The site on bacterial adenylate kinase posed a mixed chemical problem: aromatic and aliphatic side chains lay among acidic and basic ones, so a binder had to cover nonpolar surface while accommodating charges of both signs. The binder was a 126-residue nanobody, numbered here sequentially along its chain. Each mutant was made from, and compared with, the best design so far, termed the template. All structures and binding outcomes were model predictions, and experiments might show otherwise.

Target sequence: MTVFVAGVHGVGKTHLCQQYASAFPVLHESASSLIQRERTQTAWSLDKRVVDVNDNQNALFRAVRRIALEGDSLLLDGHFVLISESAEFIKLDVQVFESLGLRGVVLLEASPEVIVSRLEKRDYSKSAVNIEGFIKAERNNAENICGALGLNLEILYEPDFEEFSRAVLSMFNSVNREW

Starting nanobody: QVQLVESGGGPVEAGGSLRLSCAASGRTSSILGMAWFRQAPGKEREFLSVLFNPFRSTSIADSVKGRFTMSRDPAKITVYLQMNGLKPEDTAVYYCAAKTRPNGGRYTDPESYDDWGQGTQVTVSS

Structure prediction before any mutation:
């Protein structure tokens, strides 16, 4: 069972997800970490030469499916929109999210000023990124994909831990109306 | 407020088995998860197992993994602790706890739980 936590870099989703996994017995993984680990596990094949979006999507699907088959609940953080090397927005397709078997989506947002401040403190080299445009693109694609898949989407603006955890718990409990 | 009542404790010989029950009543719709702890004489309460969102999120302490199993009754707000291969060092008061608020405390920390039962004694003889 998987809940997806989305938001642009600098919004604070890793911190909240790590705190959640300490307070509730779920696995927390980022999509990038799962992809990297899954591809490293298959890197013993000498035929691997090219990394592309389809290979990453397949790796993510296998990792999430394996976790679900082992009976674990997963809090998966990631994005609906990626930034290319040329600073262009790449919208992820609905098929990526459909394959994950998501229970629901929590989208984290913050003011552009908070996000910029957090990115600058980490000495991030991509200062030319249009943060307001990125926030809008992330929200738009999240809304489109969740609407297409019939997924519950809850958007939280600069939540504290209690607000975040109530949203995540609601997503994990959406189909079990009895205790 | 949730009321919790443990049962099923008692004396048992080493190597034996016991099944503890914890029945919840009161405002049970507020329960986010239920856990088992134990407290041996002169020691702090020890986390054993927790179940959040039945069938979805569970954890069991390494010290009892493979011997203890937590489960629930889907028809009642009741959780169980099946204890197999009991040892004298398992002698303790066993407590059931309920979390009803999504606070930031660790699920292994007794202080993160809101309601507690009175406990049931388990005594394992050699």
């Amino acid at each position: 069972m998987t809940v997806f936590v989305a938001g642009v870099h600098g919004v604070g989703k890793t911190h909240l997800c790590q705190q959640y996994a300490s307070a509730f017995p779920v696995l927390h993984e980022s999509a990038s970490s799962l992809i990297q680990r899954e591809r490293t596990q298959t890197a013993w094949s000498l035929d691997k030469r090219v990394v592309d979006v389809n290979d990453n999507q397949n790796a993510l699907f296998r990792a999430v499916r394996r976790i679900a088959l082992e009976g674990d609940s997963l809090l998966l953080d990631g994005h609906f929109v990626l930034i290319s090397e040329s600073a262009e927005f790449i919208k992820l397709d609905v098929q990526v999210f459909e394959s994950l078997g998501l229970r629901g989506v929590v989208l984290l947002e913050a003011s552009p000023e908070v996000i910029v401040s957090r990115l600058e403190k980490r000495d991030y080299s991509k200062s030319a990124v249009n943060i307001e445009g990125f926030i809008k693109a992330e929200r738009n694609n999240a809304e489109n994909i969740c609407g297409a898949l019939g997924l519950n989407l809850e958007i939280l603006y600069e939540p504290d831990f209690e607000e975040f955890s109530r949203a995540v718990l609601s997503m994990f409990n959406s189909v079990n109306r009895e205790w | 407020q949730v009321q919790l009542v443990e049962s099923g404790g008692g004396p048992v010989e080493a190597g034996g088995s016991l099944r503890l029950s914890c029945a919840a009543s009161g405002r049970t719709s507020s329960i986010l998860g239920m856990a088992w702890f134990r407290q041996a004489p002169g020691k702090e309460r020890e986390f054993l197992s927790v179940l959040f969102n039945p069938f979805r999120s569970t954890s069991i302490a390494d010290s009892v993994k493979g011997r203890f199993t937590m489960s629930r009754d889907p028809a009642k707000i009741t959780v169980y602790l099946q204890m197999n291969g009991l040892k004298p060092e398992d002698t303790a008061v066993y407590y059931c706890a309920a979390k009803t608020r999504p606070n930031g405390g660790r699920y292994t920390d007794p202080e993160s739980y809101d309601d507690w039962g009175q406990g049931t004694q388990v005594t394992v003889s050699s």

The first mutant carried G104P in CDR3, where the glycine had only grazed target Q19, A23 and F161. Under this replacement, predicted binding was far better, and the mutant became the template. The proline packed against target F161, while binder P102 traded its backbone hydrogen bond to target S165 for a packing contact. The ring probably both added nonpolar contact and stiffened the loop.

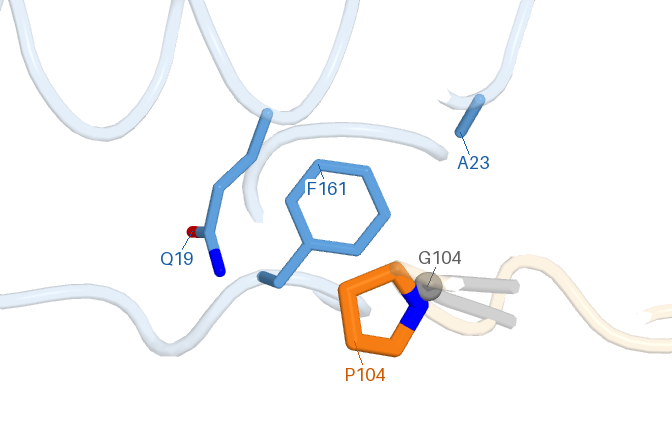
G104P beside target Q19, A23 and F161, with the old residue gray, the new one orange and the target blue. Throughout, dashed lines are the polar contacts of just the one model drawn; some don't hold up in repeat predictions, and the text doesn't count them.

The neighboring glycine, which brushed target S22 and A23, was changed by G105A. Carrying it, the binder formed a stronger modelled interaction than the template, and the replacement was kept. The alanine only grazed target A23, so contacts did not explain the gain; reduced loop flexibility may have contributed.

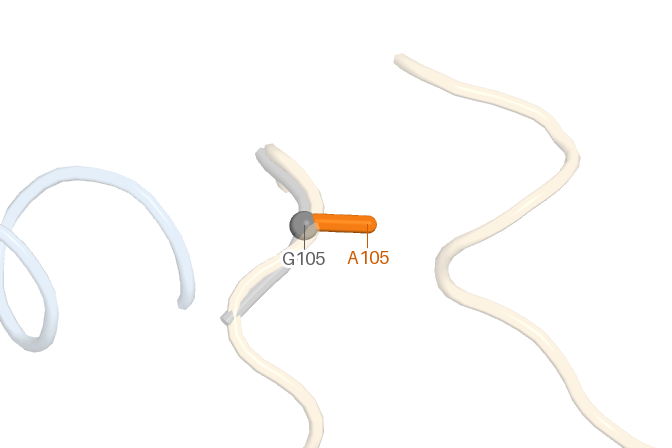
G105A, with no target residue close enough to be drawn.

P54N in CDR2 was paired with the reversion P104G. Binder P54 had rested on target F172 and N173 and made a backbone hydrogen bond to R177, while binder P104 lay against target F161. This mutant was predicted to bind less tightly and was dropped. Of those contacts, the asparagine kept only target N173, and the glycine skimmed target A23 and F161. Undoing the earlier gain may have been enough to cause the decline, leaving the effect of P54N uncertain.

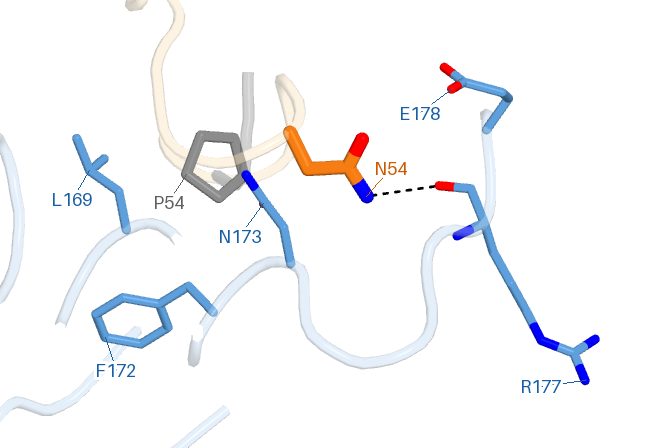
P54N with target L169, F172, N173, R177 and E178.

M34L in CDR1 and K99R in CDR3 altered residues lying against target W179 and F24, respectively. The mutant underperformed the template in computed binding. The leucine still met target W179, whereas the arginine left F24 to pack against target A23 and hydrogen-bond to its backbone. Either the lost aromatic contact or a poorer fit around the tryptophan could have been responsible.

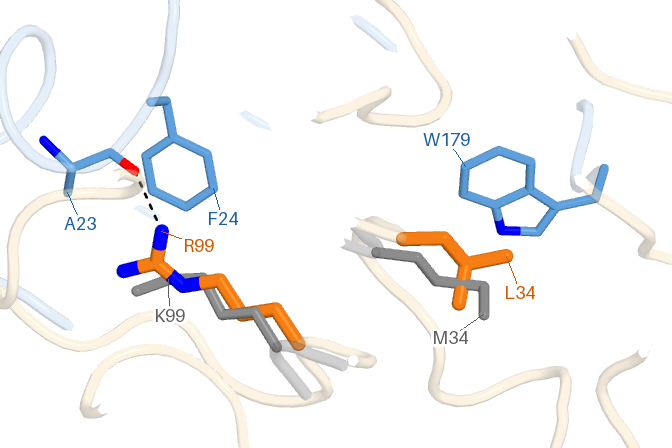
K99R and M34L with target A23, F24 and W179.

N53P and R56D were combined in CDR2. Binder N53 had contacted target W179, and binder R56 had pressed against the like-charged target R177. Under the pair, predicted binding improved, and both entered the template. The proline retained the tryptophan contact, and the aspartate formed a salt bridge with target R177. Binder F55 and V79 also picked up packing against target P25 and W179, respectively. Turning repulsion into attraction was a plausible cause, although neither replacement was tested alone.

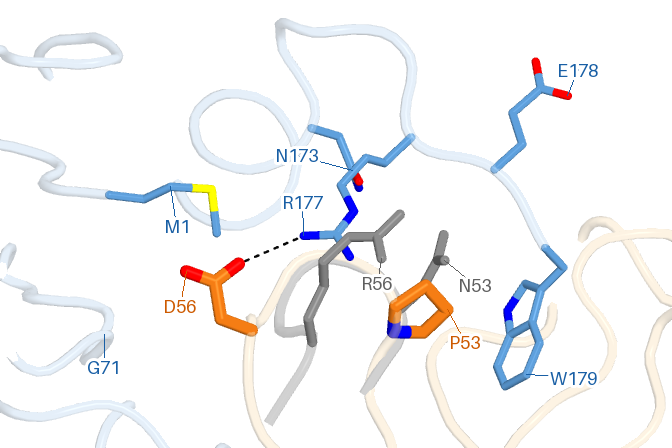
N53P and R56D with target residues including N173, R177, E178 and W179.

In CDR3, N103V accompanied Y107I. Binder N103 had grazed target A23 and F161, while binder Y107 covered target A23, F24 and P25 and shared a main-chain hydrogen bond with S22. Carrying both, the binder formed a far weaker predicted interaction. The valine stayed peripheral, and the isoleucine kept the hydrogen bond but no longer reached target F24 or P25. Losing the broad ring probably mattered, even though binder P102 gained contact with target F24.

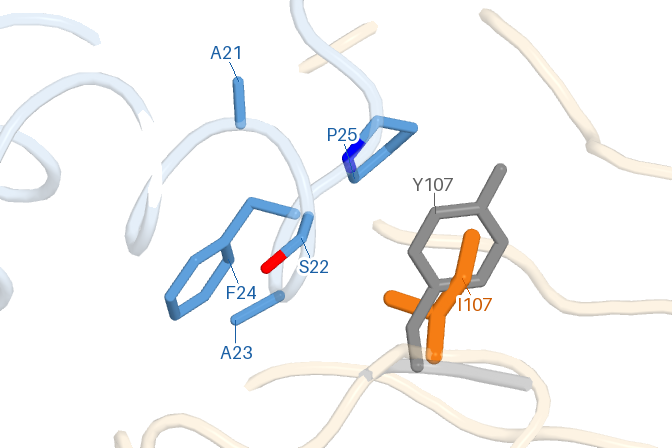
Y107I with target A21, S22, A23, F24 and P25.

K99E reversed the charge of a side chain resting on target F24, and N103T changed the lightly engaged asparagine. The mutant was expected to bind less tightly than the template. The glutamate scarcely reached target F24, and the threonine remained marginal. Loss of packing by the lysine's long hydrocarbon stem was a possible cause.

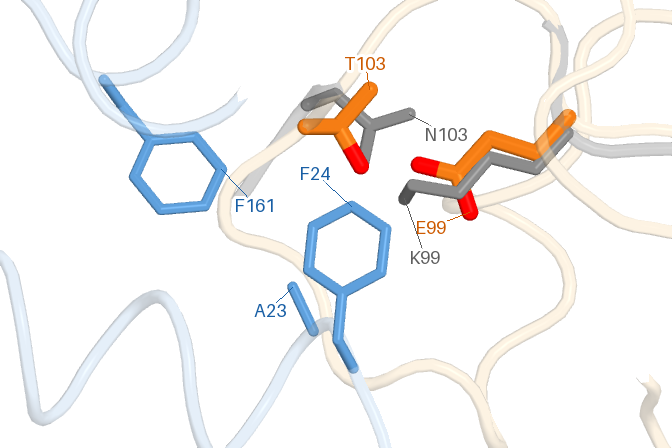
K99E and N103T with target A23, F24 and F161.

N103S alone shortened the side chain at the fringe of target A23 and F161. This binder roughly matched the template in modelled binding and was not adopted. Serine made the same faint contacts, suggesting that the asparagine's amide contributed little.

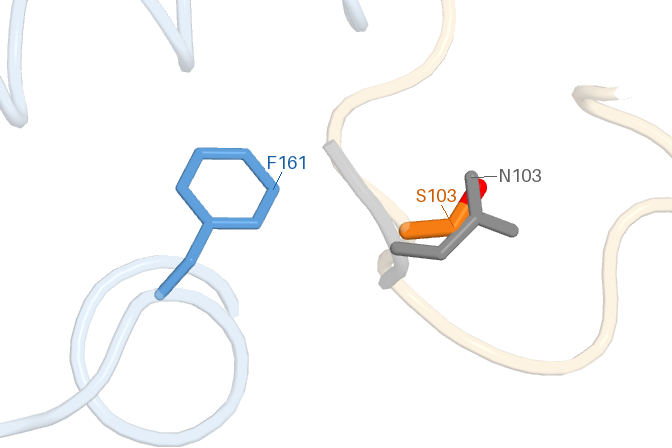
N103S beside target F161.

L32W enlarged a CDR1 residue that lay against target L169. Under this replacement, computed binding was worse. The tryptophan nevertheless reached target F24, S165 and R166 as well as L169, and binder P54 also gained contact with target L169. The added contacts did not explain the loss, though the bulky ring may have crowded neighboring loops.

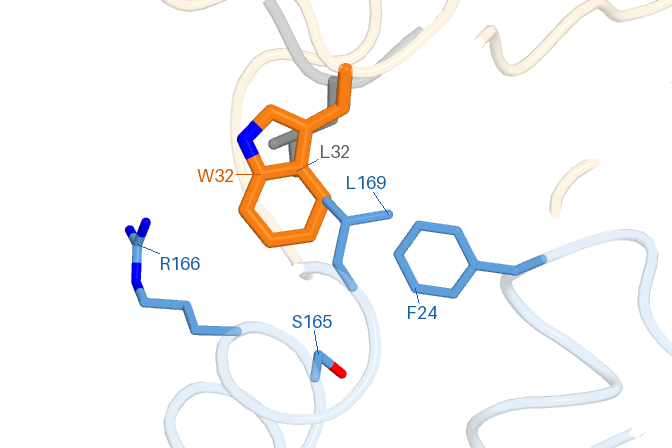
L32W with target F24, S165, R166 and L169.

L32F, at the same contact with target L169, was joined by P102K in CDR3, where the proline had lain along target E162, S165 and R166. With both, the modelled interaction was far weaker than the template's. The phenylalanine added target F24, binder P54 again reached target L169, and the lysine kept the proline's partners. Aromatic bulk at binder position 32, a positive charge near target R166, or both may have been costly.

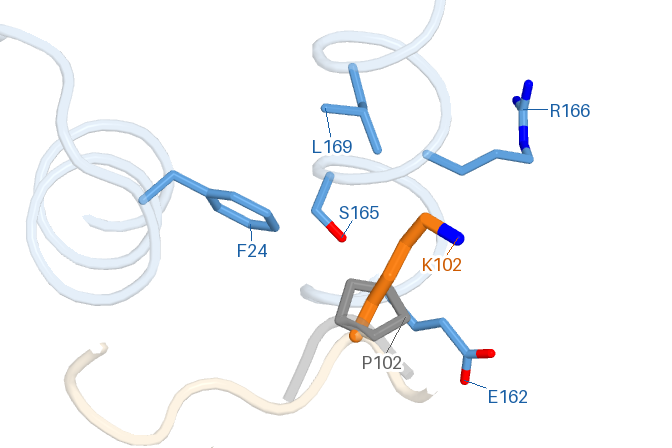
P102K with target F24, E162, S165, R166 and L169.

L51G removed a CDR2 side chain that contacted target W179, and A105D placed a charge where alanine had brushed target A23. The mutant was predicted to bind less tightly. The glycine had no persistent target contact, and the aspartate only skimmed target S22 and A23. A gap beside the tryptophan or an unpaired charge could have accounted for the result.

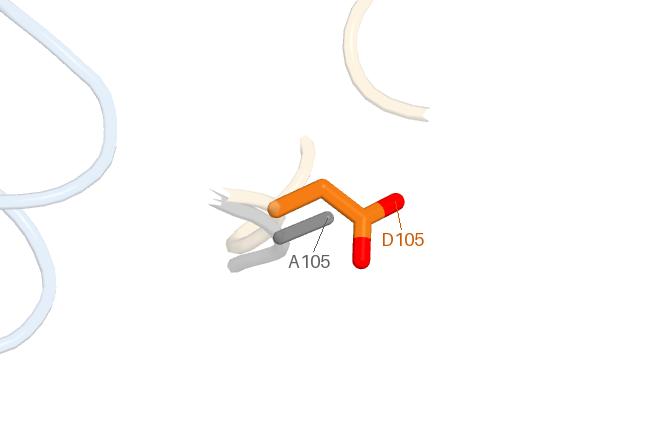
A105D, with no target residue near enough to appear.

F52Y in CDR2 and Y107Q in CDR3 changed two rings that both rested on target F24 and P25. This binder fell far short of the template in predicted binding. The new tyrosine kept its packing and hydrogen-bonded to the backbone of target A23, but the glutamine lost both packing and the main-chain bond, merely grazing target S22. Elsewhere, binder S57 and P102 gained target P25 and F24, respectively, and binder P54 lost target F172. Removal of binder Y107 was again a likely, but unisolated, cause.

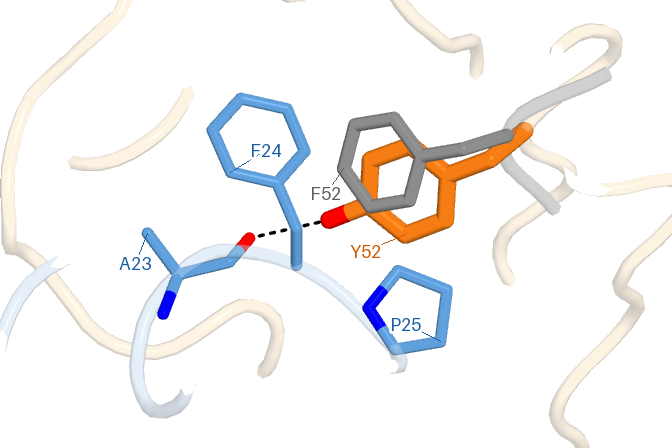
F52Y with target A23, F24 and P25.

F55Y added a hydroxyl to a CDR2 ring nestled among target Y20, F24, P25, V26 and F172. Under it, computed binding was essentially unaffected, and the template kept phenylalanine. The tyrosine preserved those contacts and hydrogen-bonded to target Y20, perhaps only repaying the cost of taking its hydroxyl out of water.

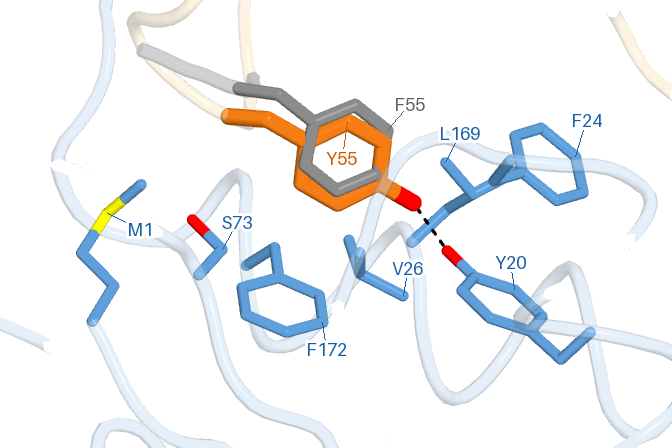
F55Y with target residues including Y20, F24, V26 and F172.

D56N neutralized the partner of target R177, and A105G restored glycine near target A23. Carrying these, the binder formed a weaker predicted interaction than the template. The salt bridge disappeared, leaving the asparagine in faint contact with target M1, G71 and S73, while the glycine brushed target S22 and A23. Because alanine had already been favored over glycine here, the salt bridge's share remained unresolved.

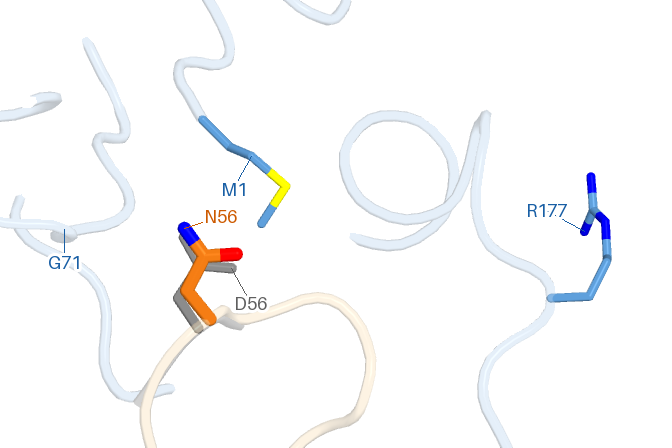
D56N with target M1, G71 and R177.

N103F put a large ring where asparagine had lightly touched target A23 and F161. The mutant was computed to bind less tightly. The phenylalanine engaged those residues no more closely, so contacts offered no explanation; unlike serine, it may have left nonpolar bulk exposed or disturbed the loop. Binder P102 gained contact with target F24.

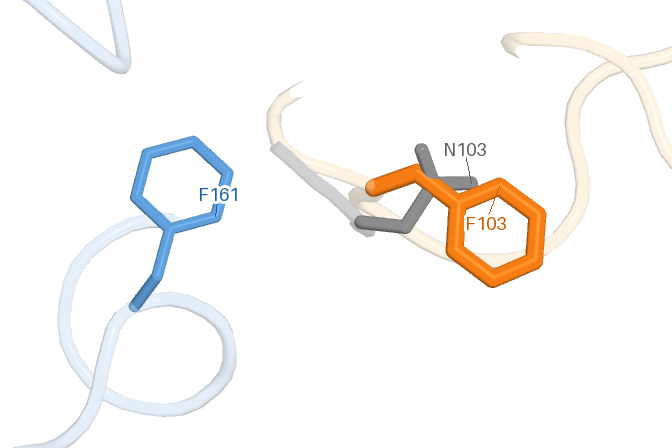
N103F beside target F161.

L32K introduced a charge at the contact with target L169, together with F55Y in the pocket around target F24 and F172. This binder greatly underperformed the template in predicted binding. It could not be placed reliably on the target, so no new contacts could be assigned. Since F55Y alone had been neutral, the lysine was the likelier cause, perhaps because its surroundings were largely nonpolar.

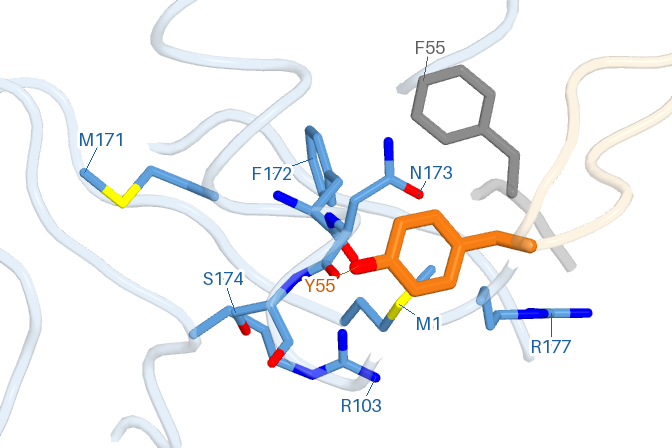
F55Y laid onto the earlier design's pose, with target residues including M1, F172, N173 and R177.

S57K changed a CDR2 residue without a steady target partner, and P102L replaced the proline lying along target E162, S165 and R166. Under the pair, modelled binding was better, and both were carried forward. The lysine formed a salt bridge with target D72, and the leucine added target F24 to the proline's contacts, although binder L32 lost touch with target L169. Either the charge pair or the wider nonpolar coverage could have supplied the gain.

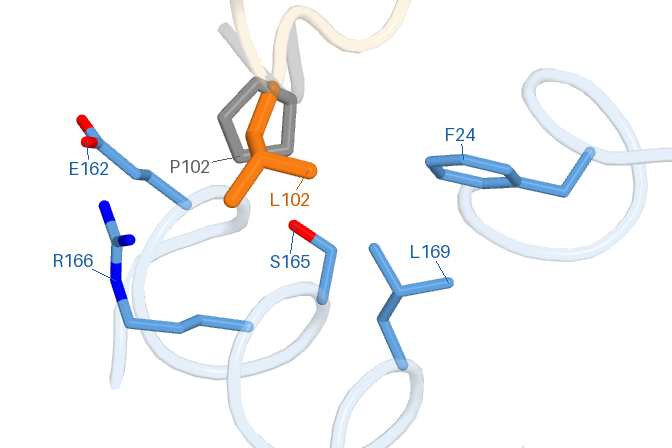
P102L with target F24, E162, S165, R166 and L169.

F52W and F55L altered two CDR2 rings on target F24 and P25, the latter also touching target V26, S73 and F172. Carrying both, the binder formed a far weaker predicted interaction than the template. The tryptophan exchanged target P25 for L169, the leucine exchanged target F24 for M1, and binder V50 gained contact with target P25. The paired phenylalanines probably fitted this surface better, though their contributions were not separated.

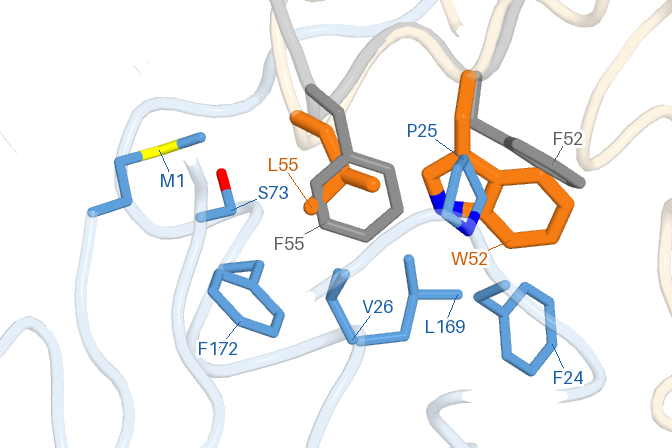
F52W and F55L with target M1, F24, P25, V26, S73, L169 and F172.

The best design overall carried N53P, R56D, S57K, P102L, G104P and G105A. It was predicted to bind far better than the starting nanobody, and its interface was modelled with confidence.

Final nanobody: QVQLVESGGGPVEAGGSLRLSCAASGRTSSILGMAWFRQAPGKEREFLSVLFPPFDKTSIADSVKGRFTMSRDPAKITVYLQMNGLKPEDTAVYYCAAKTRLNPARYTDPESYDDWGQGTQVTVSS

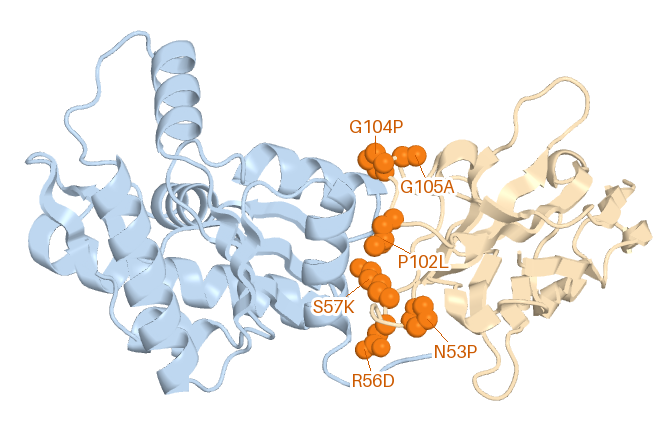
The final complex, with the target pale blue, the binder pale orange and side chains that differ from the start as orange spheres.

Taken together, the predictions favored a binder that covered two nonpolar features. Target F24 and P25 were met by aromatic binder residues F52, F55 and Y107, with K99 and L102 also against the target phenylalanine. Target W179 was enclosed by binder I31, M34, L51, P53 and framework R72, I77 and V79. Nearby, binder P54 rested on target L169, F172 and N173. The favored designs also matched charges, with binder D56 facing target R177 and binder K57 facing target D72, although each arrived with another replacement. The only isolated gains came from replacing CDR3 glycines with proline at position 104, against target F161, and alanine at 105.

The predictions disfavored mutants that removed binder Y107, resized F52 and F55 together, replaced K99 or stripped L51, all on evidence from paired replacements. They also went against mutants with aromatic bulk or lysine at binder position 32, or phenylalanine at 103, where serine was tolerated. Extra contacts or hydrogen bonds alone did not ensure tighter predicted binding.